Engineer: The target is a UPF0033 domain-containing protein from Aureimonas: MTAEGLDRKSAEANKGAARGETDLCGRLDLRGLKCPLPALRTRKALSRRAPGSRLSVLADDPLAPLDLAHLCRMEGHEAEPPVTLEGGGWRFEITKGERPASAPQ

The starting design is a 68-residue minibinder: SPKAEKYAKLFLEARKKGDEKAMIKIAAEAAKDMGYAGFYSFSLFELAYKALGMSRNEFLDRLEDYLQ

This is the structural model for those sequences.
């Protein structure tokens, strides 16, 4: 049984304000989001940025360190070791690469 | 990968019916249950976006839209 009650309309209601933040400052605050959303949102934000640019990502889902490391590996981005935040979660500093690493074999 | 086998069976059932909305839902639930790293690492990921006739990036955008 798929999660029928949670797949309604919430996606449409979440446009707007959150998207504007990533475009302006190179900082993406994803704390409060559960996997796989931190990775998916980071992927989309990086797709909009020039190679070599830097994106700071905040996330506190327990899987975020693994998921973001995997994303960077498969897409060819560089990531510094995560920095633990005082209030919980981590800050990930990511530098957009040229092409996904998985594409070359 | 018992989780991957479960989701693969559900996905194939939806595919046989031509139910693309169910295919997206099942893939999104797999990613939610297994994490991005877990889902990306099993063969259903590649099968899924190819079966849906989407690029990898289009597929991931659809999963994000479903899950947000």
């Amino acid at each position: 049984m798929t999660a029928e009650g949670l797949d309604r309309k919430s996606a449409e209601a979440n446009k707007g304000a959150a998207r504007g933040e990533t475009d302006l400052c190179g900082r993406l605050d994803l704390r409060g989001l559960k996997c796989p959303l931190p990775a998916l949102r980071t992927r989309k934000a990086l797709s909009r940025r020039a190679p070599g640019s830097r994106l700071s990502v905040l996330a506190d889902d327990p899987l975020a360190p693994l998921d973001l490391a995997h994303l960077c590996r498969m897409e060819g981005h560089e990531a510094e070791p995560p920095v633990t935040l005082e209030g919980g979660g981590w800050r990930f500093e990511i530098t957009k690469g040229e092409r996904p690493a998985s594409a070359p074999q | 990968s018992p989780k991957a086998e479960k989701y693969a069976k559900l996905f194939l059932e939806a595919r046989k019916k031509g139910d693309e909305k169910a295919m997206i839902k099942i893939a999104a639930e797999a990613a939610k249950d297994m994490g991005y790293a877990g889902f990306y690492s099993f063969s259903l990921f590649e099968l899924a976006y190819k079966a849906l006739g989407m690029s990898r990036n289009e597929f991931l955008d659809r999963l994000e839209d479903y899950l947000q």

How does it sit?

Analyst: Every structure and binding outcome here is computed by a prediction model, not measured. On binder helix 3, Tyr36 lies against target Ala39, Leu40, Asp67, His70 and Leu71, and Ala37 against target Leu66, Asp67 and His70. Both make backbone hydrogen bonds to that Asp67. Binder Tyr40 rests on target His70 and Met74.

On binder helix 5, Leu60, Glu64 and Leu67 together cover target Pro36, Leu37, Leu40 and Arg43, while the binder's Asp61 and Glu64 form salt bridges with the target's cluster of Arg41, Arg43 and Lys44. From helix 2, binder Ala31 touches target Pro36.

Engineer: For the first round, evaluate the binder edits Ala31→Phe and Asn57→Asp together.

Analyst: Predicted affinity falls sharply. Asp57, on helix 5, turns a glancing contact with target Arg43 into a salt bridge. Phe31 keeps target Pro36 and reaches target Leu40, which loses its contact with binder Tyr36. This round alone cannot apportion the loss.

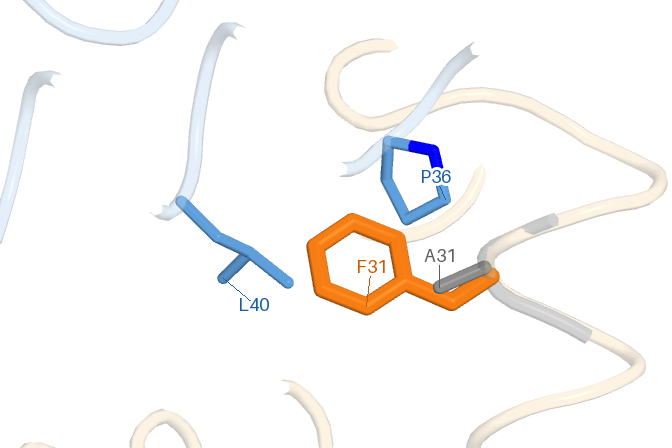
Ala31→Phe near target Pro36 and Leu40, with the old side chain gray, the new one orange and target residues blue. Throughout, dashed lines are the polar contacts of just the one model drawn; the discussion ignores those that don't recur across predictions.

Engineer: True or false: Ala31→Phe alone makes a weaker binder.

Analyst: True, it is predicted to be far weaker, even without Asp57. The ring again takes target Leu40 from binder Tyr36, which suggests that bulk here crowds a useful neighbour.

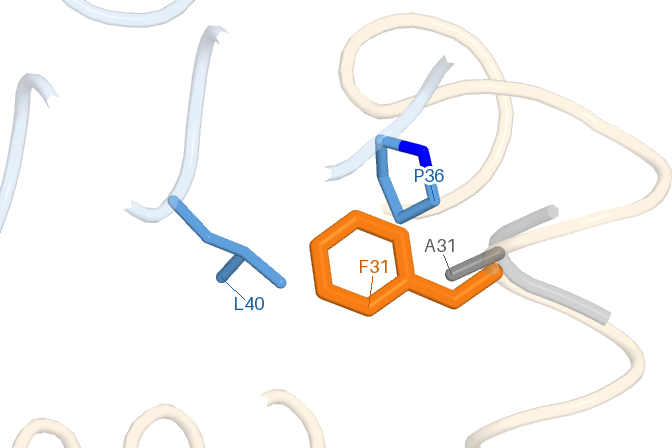
Ala31→Phe beside target Pro36 and Leu40.

Engineer: Suppose Glu64→Ile and Gln68→Met go in. What happens to binding?

Analyst: Modelled binding drops steeply. Both new side chains lean on target Leu37, which the terminal Gln68 only grazes, but isoleucine cannot keep the salt bridges to target Arg41 and Lys44. The pose shifts, and binder Asp61 loses its bridge to target Arg43. Lost charge pairing is a plausible cause, though the edits are not separated.

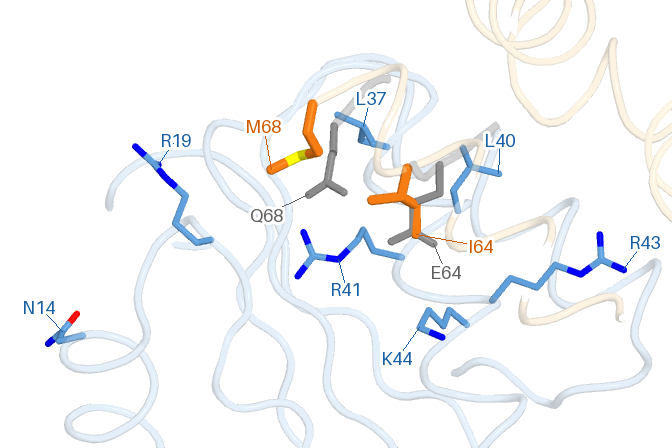
Glu64→Ile and Gln68→Met with target residues including Leu37, Leu40, Arg41 and Lys44.

Engineer: Evaluate the effect of Ala8→Ile on affinity.

Analyst: Predicted affinity increases, and this variant becomes the parent sequence, the baseline for further edits. Position 8, on helix 1, has no lasting target contact with either side chain, although binder Lys32 now meets target Pro36. Better packing within the binder is possible, but the contacts do not establish a cause.

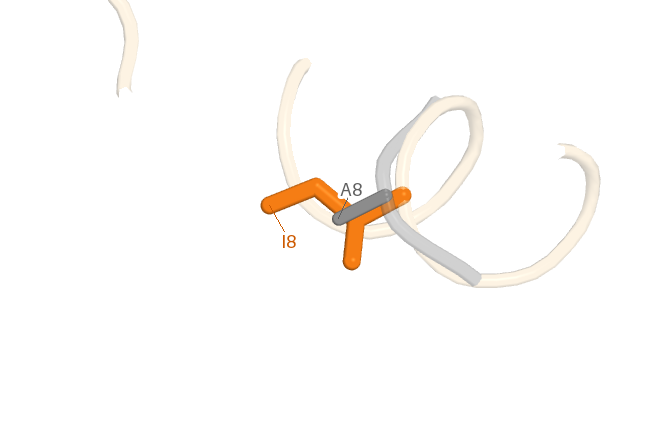
Ala8→Ile, with no target residue close enough to draw.

Engineer: True or false: Lys32→Arg with Ser41→Glu weakens binding.

Analyst: False; computed binding barely shifts, and the parent sequence stays. On helix 2, Arg32 trades contact with target Pro36 for a hydrogen bond to the backbone of target Cys35, but approaches the like charge of target Lys34. On helix 3, Glu41 loses serine's faint touch on target His70. Gains and costs may cancel.

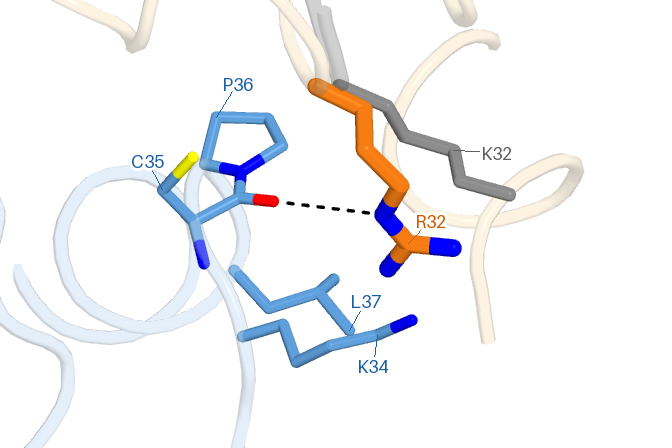
Lys32→Arg near target Lys34, Cys35, Pro36 and Leu37.

Engineer: What happens to binding with Arg56→Lys and Asp61→Leu?

Analyst: It is predicted to decrease greatly. In the parent sequence, these helix 5 residues form salt bridges, Arg56 to target Glu75 and Asp61 to target Arg43 and Lys44. Lysine shortens one partner and leucine removes the other's charge, but the variant cannot be placed reliably, so its contacts are unknown.

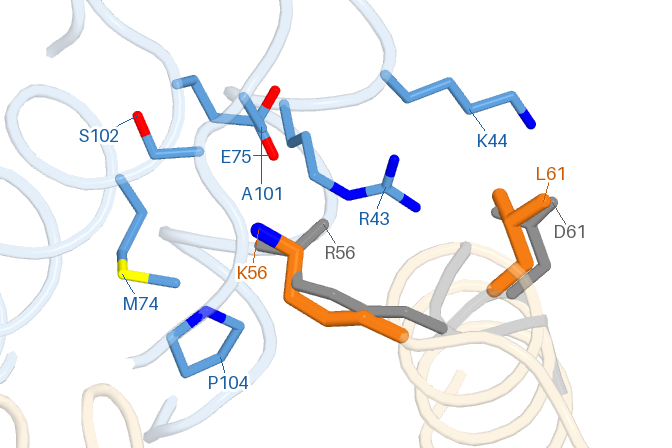
Arg56→Lys and Asp61→Leu with target residues including Arg43, Lys44, Met74 and Glu75.

Engineer: How does Gln68→Ala affect affinity?

Analyst: Expected affinity decreases. In the parent sequence, Gln68 hydrogen-bonds to target Arg41, whereas alanine only brushes that residue and target Leu37. Losing the polar side chain probably accounts for the decline.

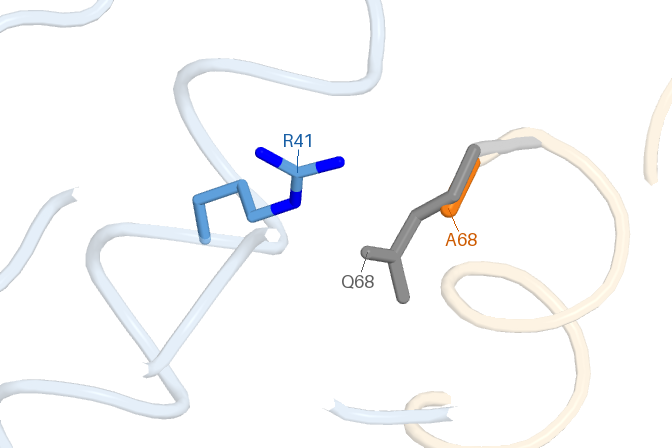
Gln68→Ala near target Arg41, with the old binder laid onto the new pose.

Engineer: True or false: Arg56→Asn gives a weaker binder.

Analyst: True, it is modelled as weaker. Short, neutral asparagine loses the salt bridge to target Glu75 and finds no steady partner. Elsewhere, binder Asn57 gains a hydrogen bond to target Arg43, and binder Lys32 leaves target Pro36. Either loss could contribute.

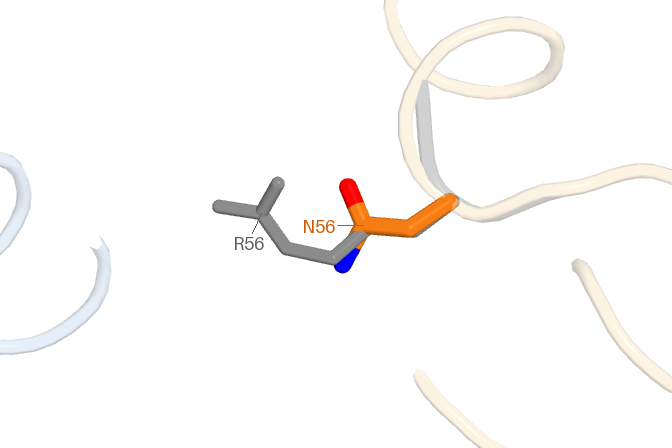
Arg56→Asn, with the old binder laid onto the new pose and no target residue near enough to draw.

Engineer: Say Gly35→Ile comes with Arg56→Gln. What happens?

Analyst: Predicted binding falls a long way, and no dependable pose emerges. Gly35 sits in a loop skimming target Cys35, Leu63 and Asp67, where a branched side chain might not fit. Glutamine also lacks the charge that pairs with target Glu75. Neither explanation is isolated.

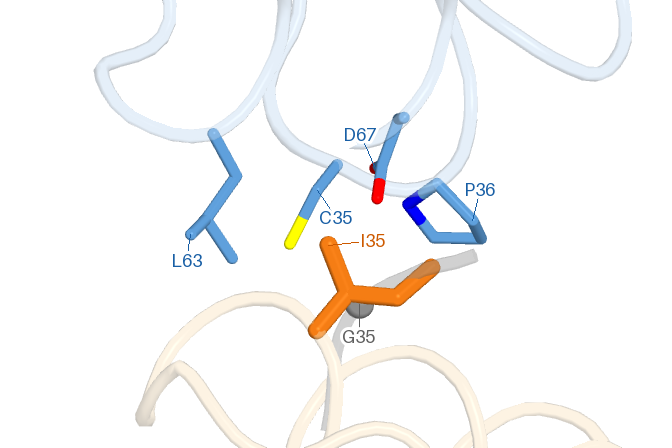
Gly35→Ile near target Cys35, Pro36, Leu63 and Asp67, with the variant laid onto the earlier design's pose.

Engineer: Evaluate Ala37→Arg together with Glu64→Asp.

Analyst: Computed affinity drops heavily, again without a trustworthy pose. Arginine may be too large for alanine's place against target Leu66, Asp67 and His70. Aspartate keeps the charge of Glu64 but may reach target Arg41 and Lys44 less easily.

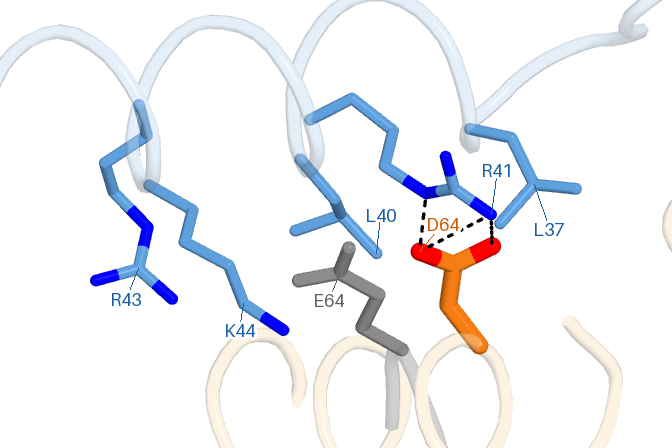
Glu64→Asp among target Leu37, Leu40, Arg41, Arg43 and Lys44.

Engineer: True or false: Lys32→Arg with Phe42→Ser weakens the binder.

Analyst: False, it is predicted to bind more strongly, and both edits join the parent sequence. Arg32 again swaps target Pro36 for the backbone of target Cys35. Loop position 42 has no stable target contact before or after. Binder Asn57 gains a hydrogen bond to target Arg43, while binder Arg56 loses its salt bridge. Since Lys32→Arg is neutral alongside Ser41→Glu, the accompanying edit seems to matter, but the contacts do not show why.

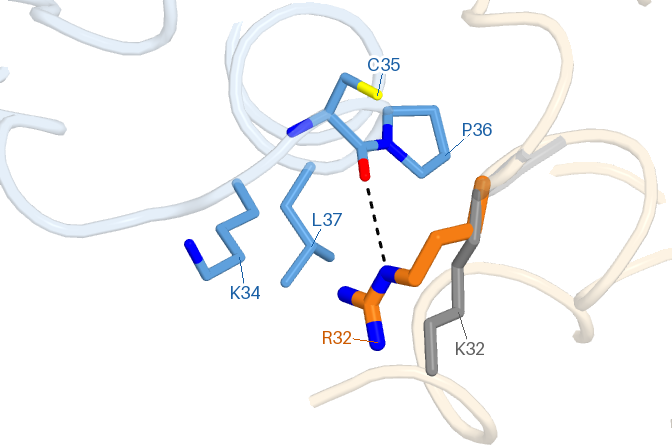
Lys32→Arg beside target Lys34, Cys35, Pro36 and Leu37.

Engineer: What happens if Leu60→Tyr and Gln68→Asp are introduced?

Analyst: Modelled binding decreases greatly. Tyr60 lies on target Leu40 and Arg43 as leucine does, and Asp68 turns a light touch on target Arg41 into a salt bridge. Target His70 loses a hydrogen bond from binder Ser41 and gains contact with binder Tyr36. These changes do not readily explain so large a fall.

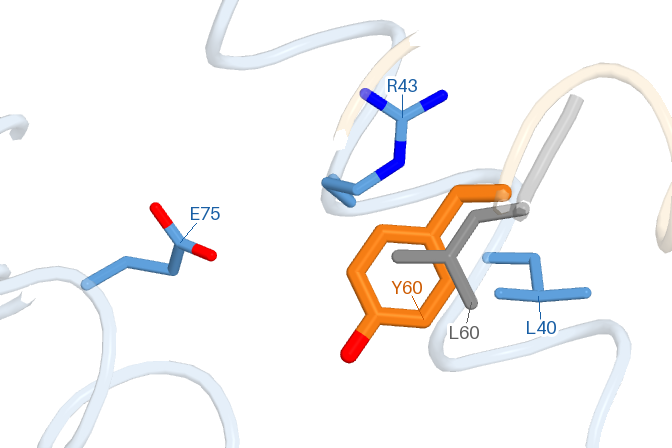
Leu60→Tyr near target Leu40, Arg43 and Glu75.

Engineer: Evaluate Leu60→Glu for this round.

Analyst: There is no discernible effect on predicted affinity, so the parent sequence keeps leucine. Glu60 still lies against target Leu40 and Arg43 and adds a salt bridge to the latter, but binder Asp61 loses its own, so one acid may simply replace another. Binder Arg56 regains target Glu75, while binder Tyr40 leaves target His70 and Met74.

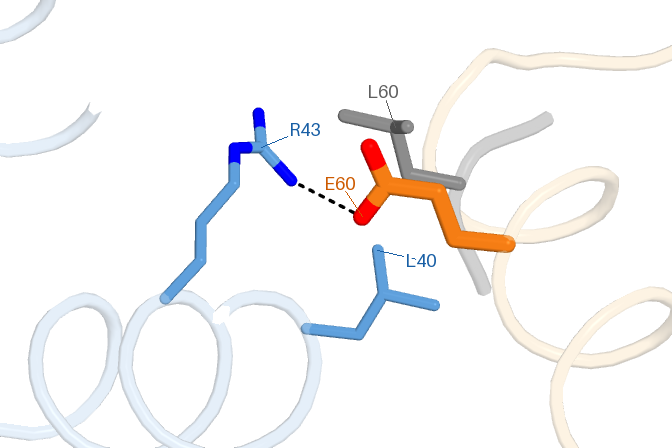
Leu60→Glu beside target Leu40 and Arg43.

Engineer: True or false: Ala37→Gly weakens binding.

Analyst: True, computed binding is weaker. The backbone hydrogen bond to target Asp67 survives, but the packing against target Leu66, Asp67 and His70 goes with the methyl group, which apparently fills useful space. Binder Arg32 also loses its bond to target Cys35, and binder Asp61 its bridge to target Lys44.

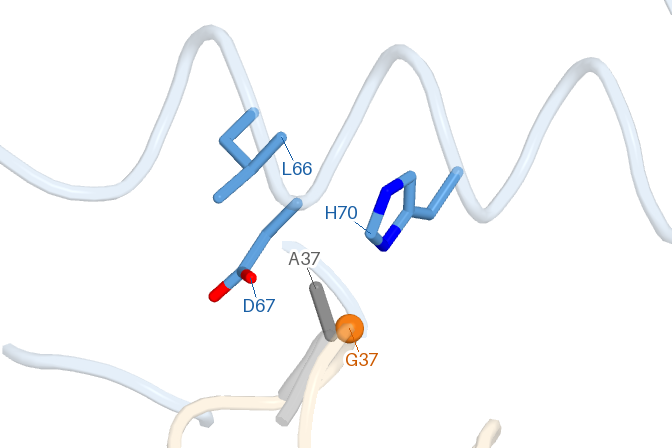
Ala37→Gly near target Leu66, Asp67 and His70.

Engineer: Suppose the edits are Ala37→Leu and Leu60→Lys. What does binding do?

Analyst: It is expected to fall sharply. Of alanine's partners, the new leucine keeps only target His70, and binder positions 36 and 37 both lose their backbone bonds to target Asp67. Lys60 retains the old packing and pairs with target Glu75. Bulk at 37 may push helix 3 off its seat, though either edit could contribute.

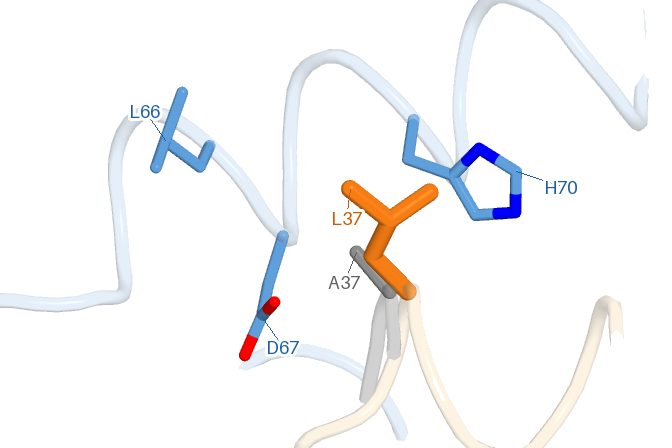
Ala37→Leu near target Leu66, Asp67 and His70.

Engineer: Evaluate the effect of Tyr40→Thr.

Analyst: Predicted affinity increases, and the edit enters the parent sequence. Tyrosine's packing against target His70 and Met74 gives way to a hydrogen bond from threonine to His70. That histidine also gains contact with binder Tyr36 and loses its bond to binder Ser41. A small polar side chain seems to suit it better than the large ring.

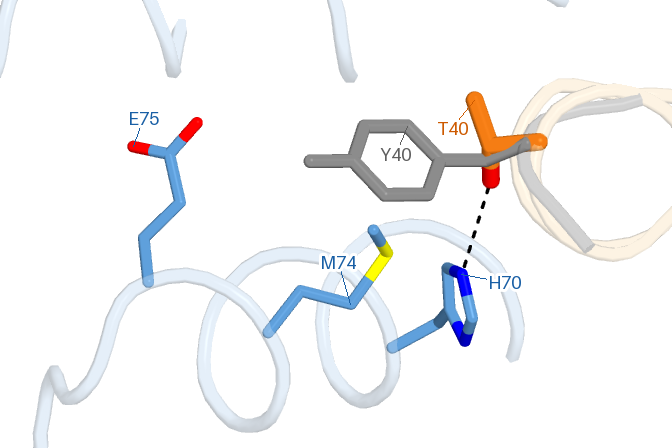
Tyr40→Thr beside target His70, Met74 and Glu75.

Engineer: True or false: Ala31→Tyr makes a weaker binder.

Analyst: True, it is predicted to be weaker. Tyr31 still touches target Pro36, and new polar contacts form elsewhere, but binder Tyr36 and Leu60 both lose target Leu40. As with phenylalanine, a ring here appears to disturb the packing around that leucine.

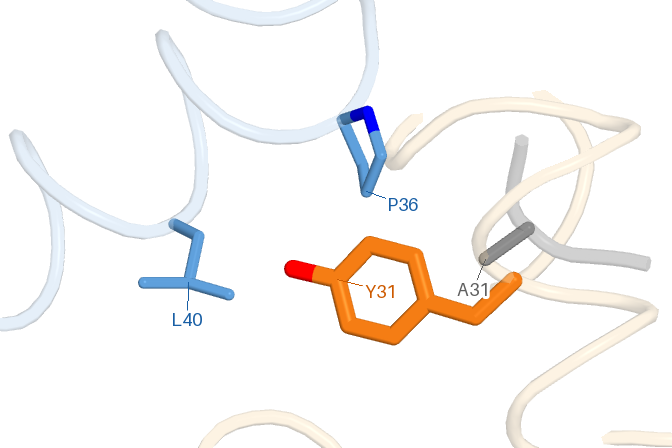
Ala31→Tyr near target Pro36 and Leu40.

Engineer: Which variant ranks highest overall?

Analyst: The one carrying Ala8→Ile, Lys32→Arg, Tyr40→Thr and Phe42→Ser. Its predicted binding is far better than the starting design's, and its interface is modelled with confidence. Its sequence is: SPKAEKYIKLFLEARKKGDEKAMIKIAAEAARDMGYAGFTSSSLFELAYKALGMSRNEFLDRLEDYLQ

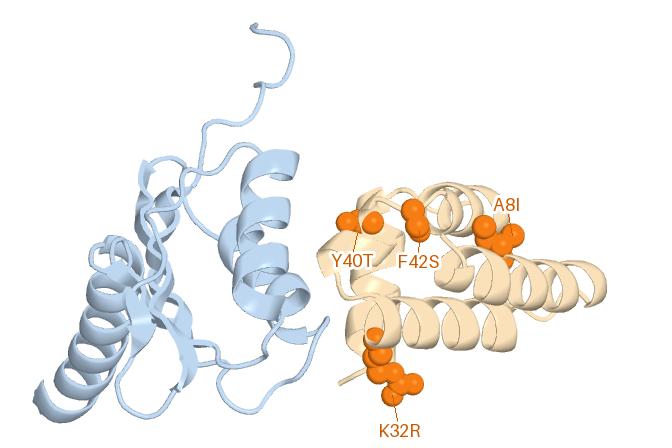
The whole final complex, with the target pale blue, the binder pale orange and side chains that differ from the start as orange spheres.

Engineer: So what does this target want from a binder?

Analyst: The predictions favor a closely seated helix 3, with binder Tyr36 spread across the target surface around Leu40 and Leu71, and backbone bonds from binder positions 36 and 37 to target Asp67. They favor alanine at binder positions 31 and 37, and threonine at 40 to hydrogen-bond with target His70.

Around helix 5, they favor complementary charge and polarity: binder Asp61 and Glu64 facing target Arg41, Arg43 and Lys44, binder Arg56 near target Glu75, and binder Gln68 reaching target Arg41. The evidence for the two acids comes from paired edits. Binder position 60 accepts leucine or glutamate, and binder Leu67, never varied, covers target Pro36 and Leu37. The binder's Ile8, and Arg32 with Ser42, are also favored, for less clear reasons.

The predictions argue against aromatic rings at binder position 31, glycine at 37, asparagine at 56 and alanine at 68. Less directly, they argue against bulk at 37 and against replacing either acid. An added salt bridge is no guarantee of better predicted binding, so judge each new contact alongside what it displaces.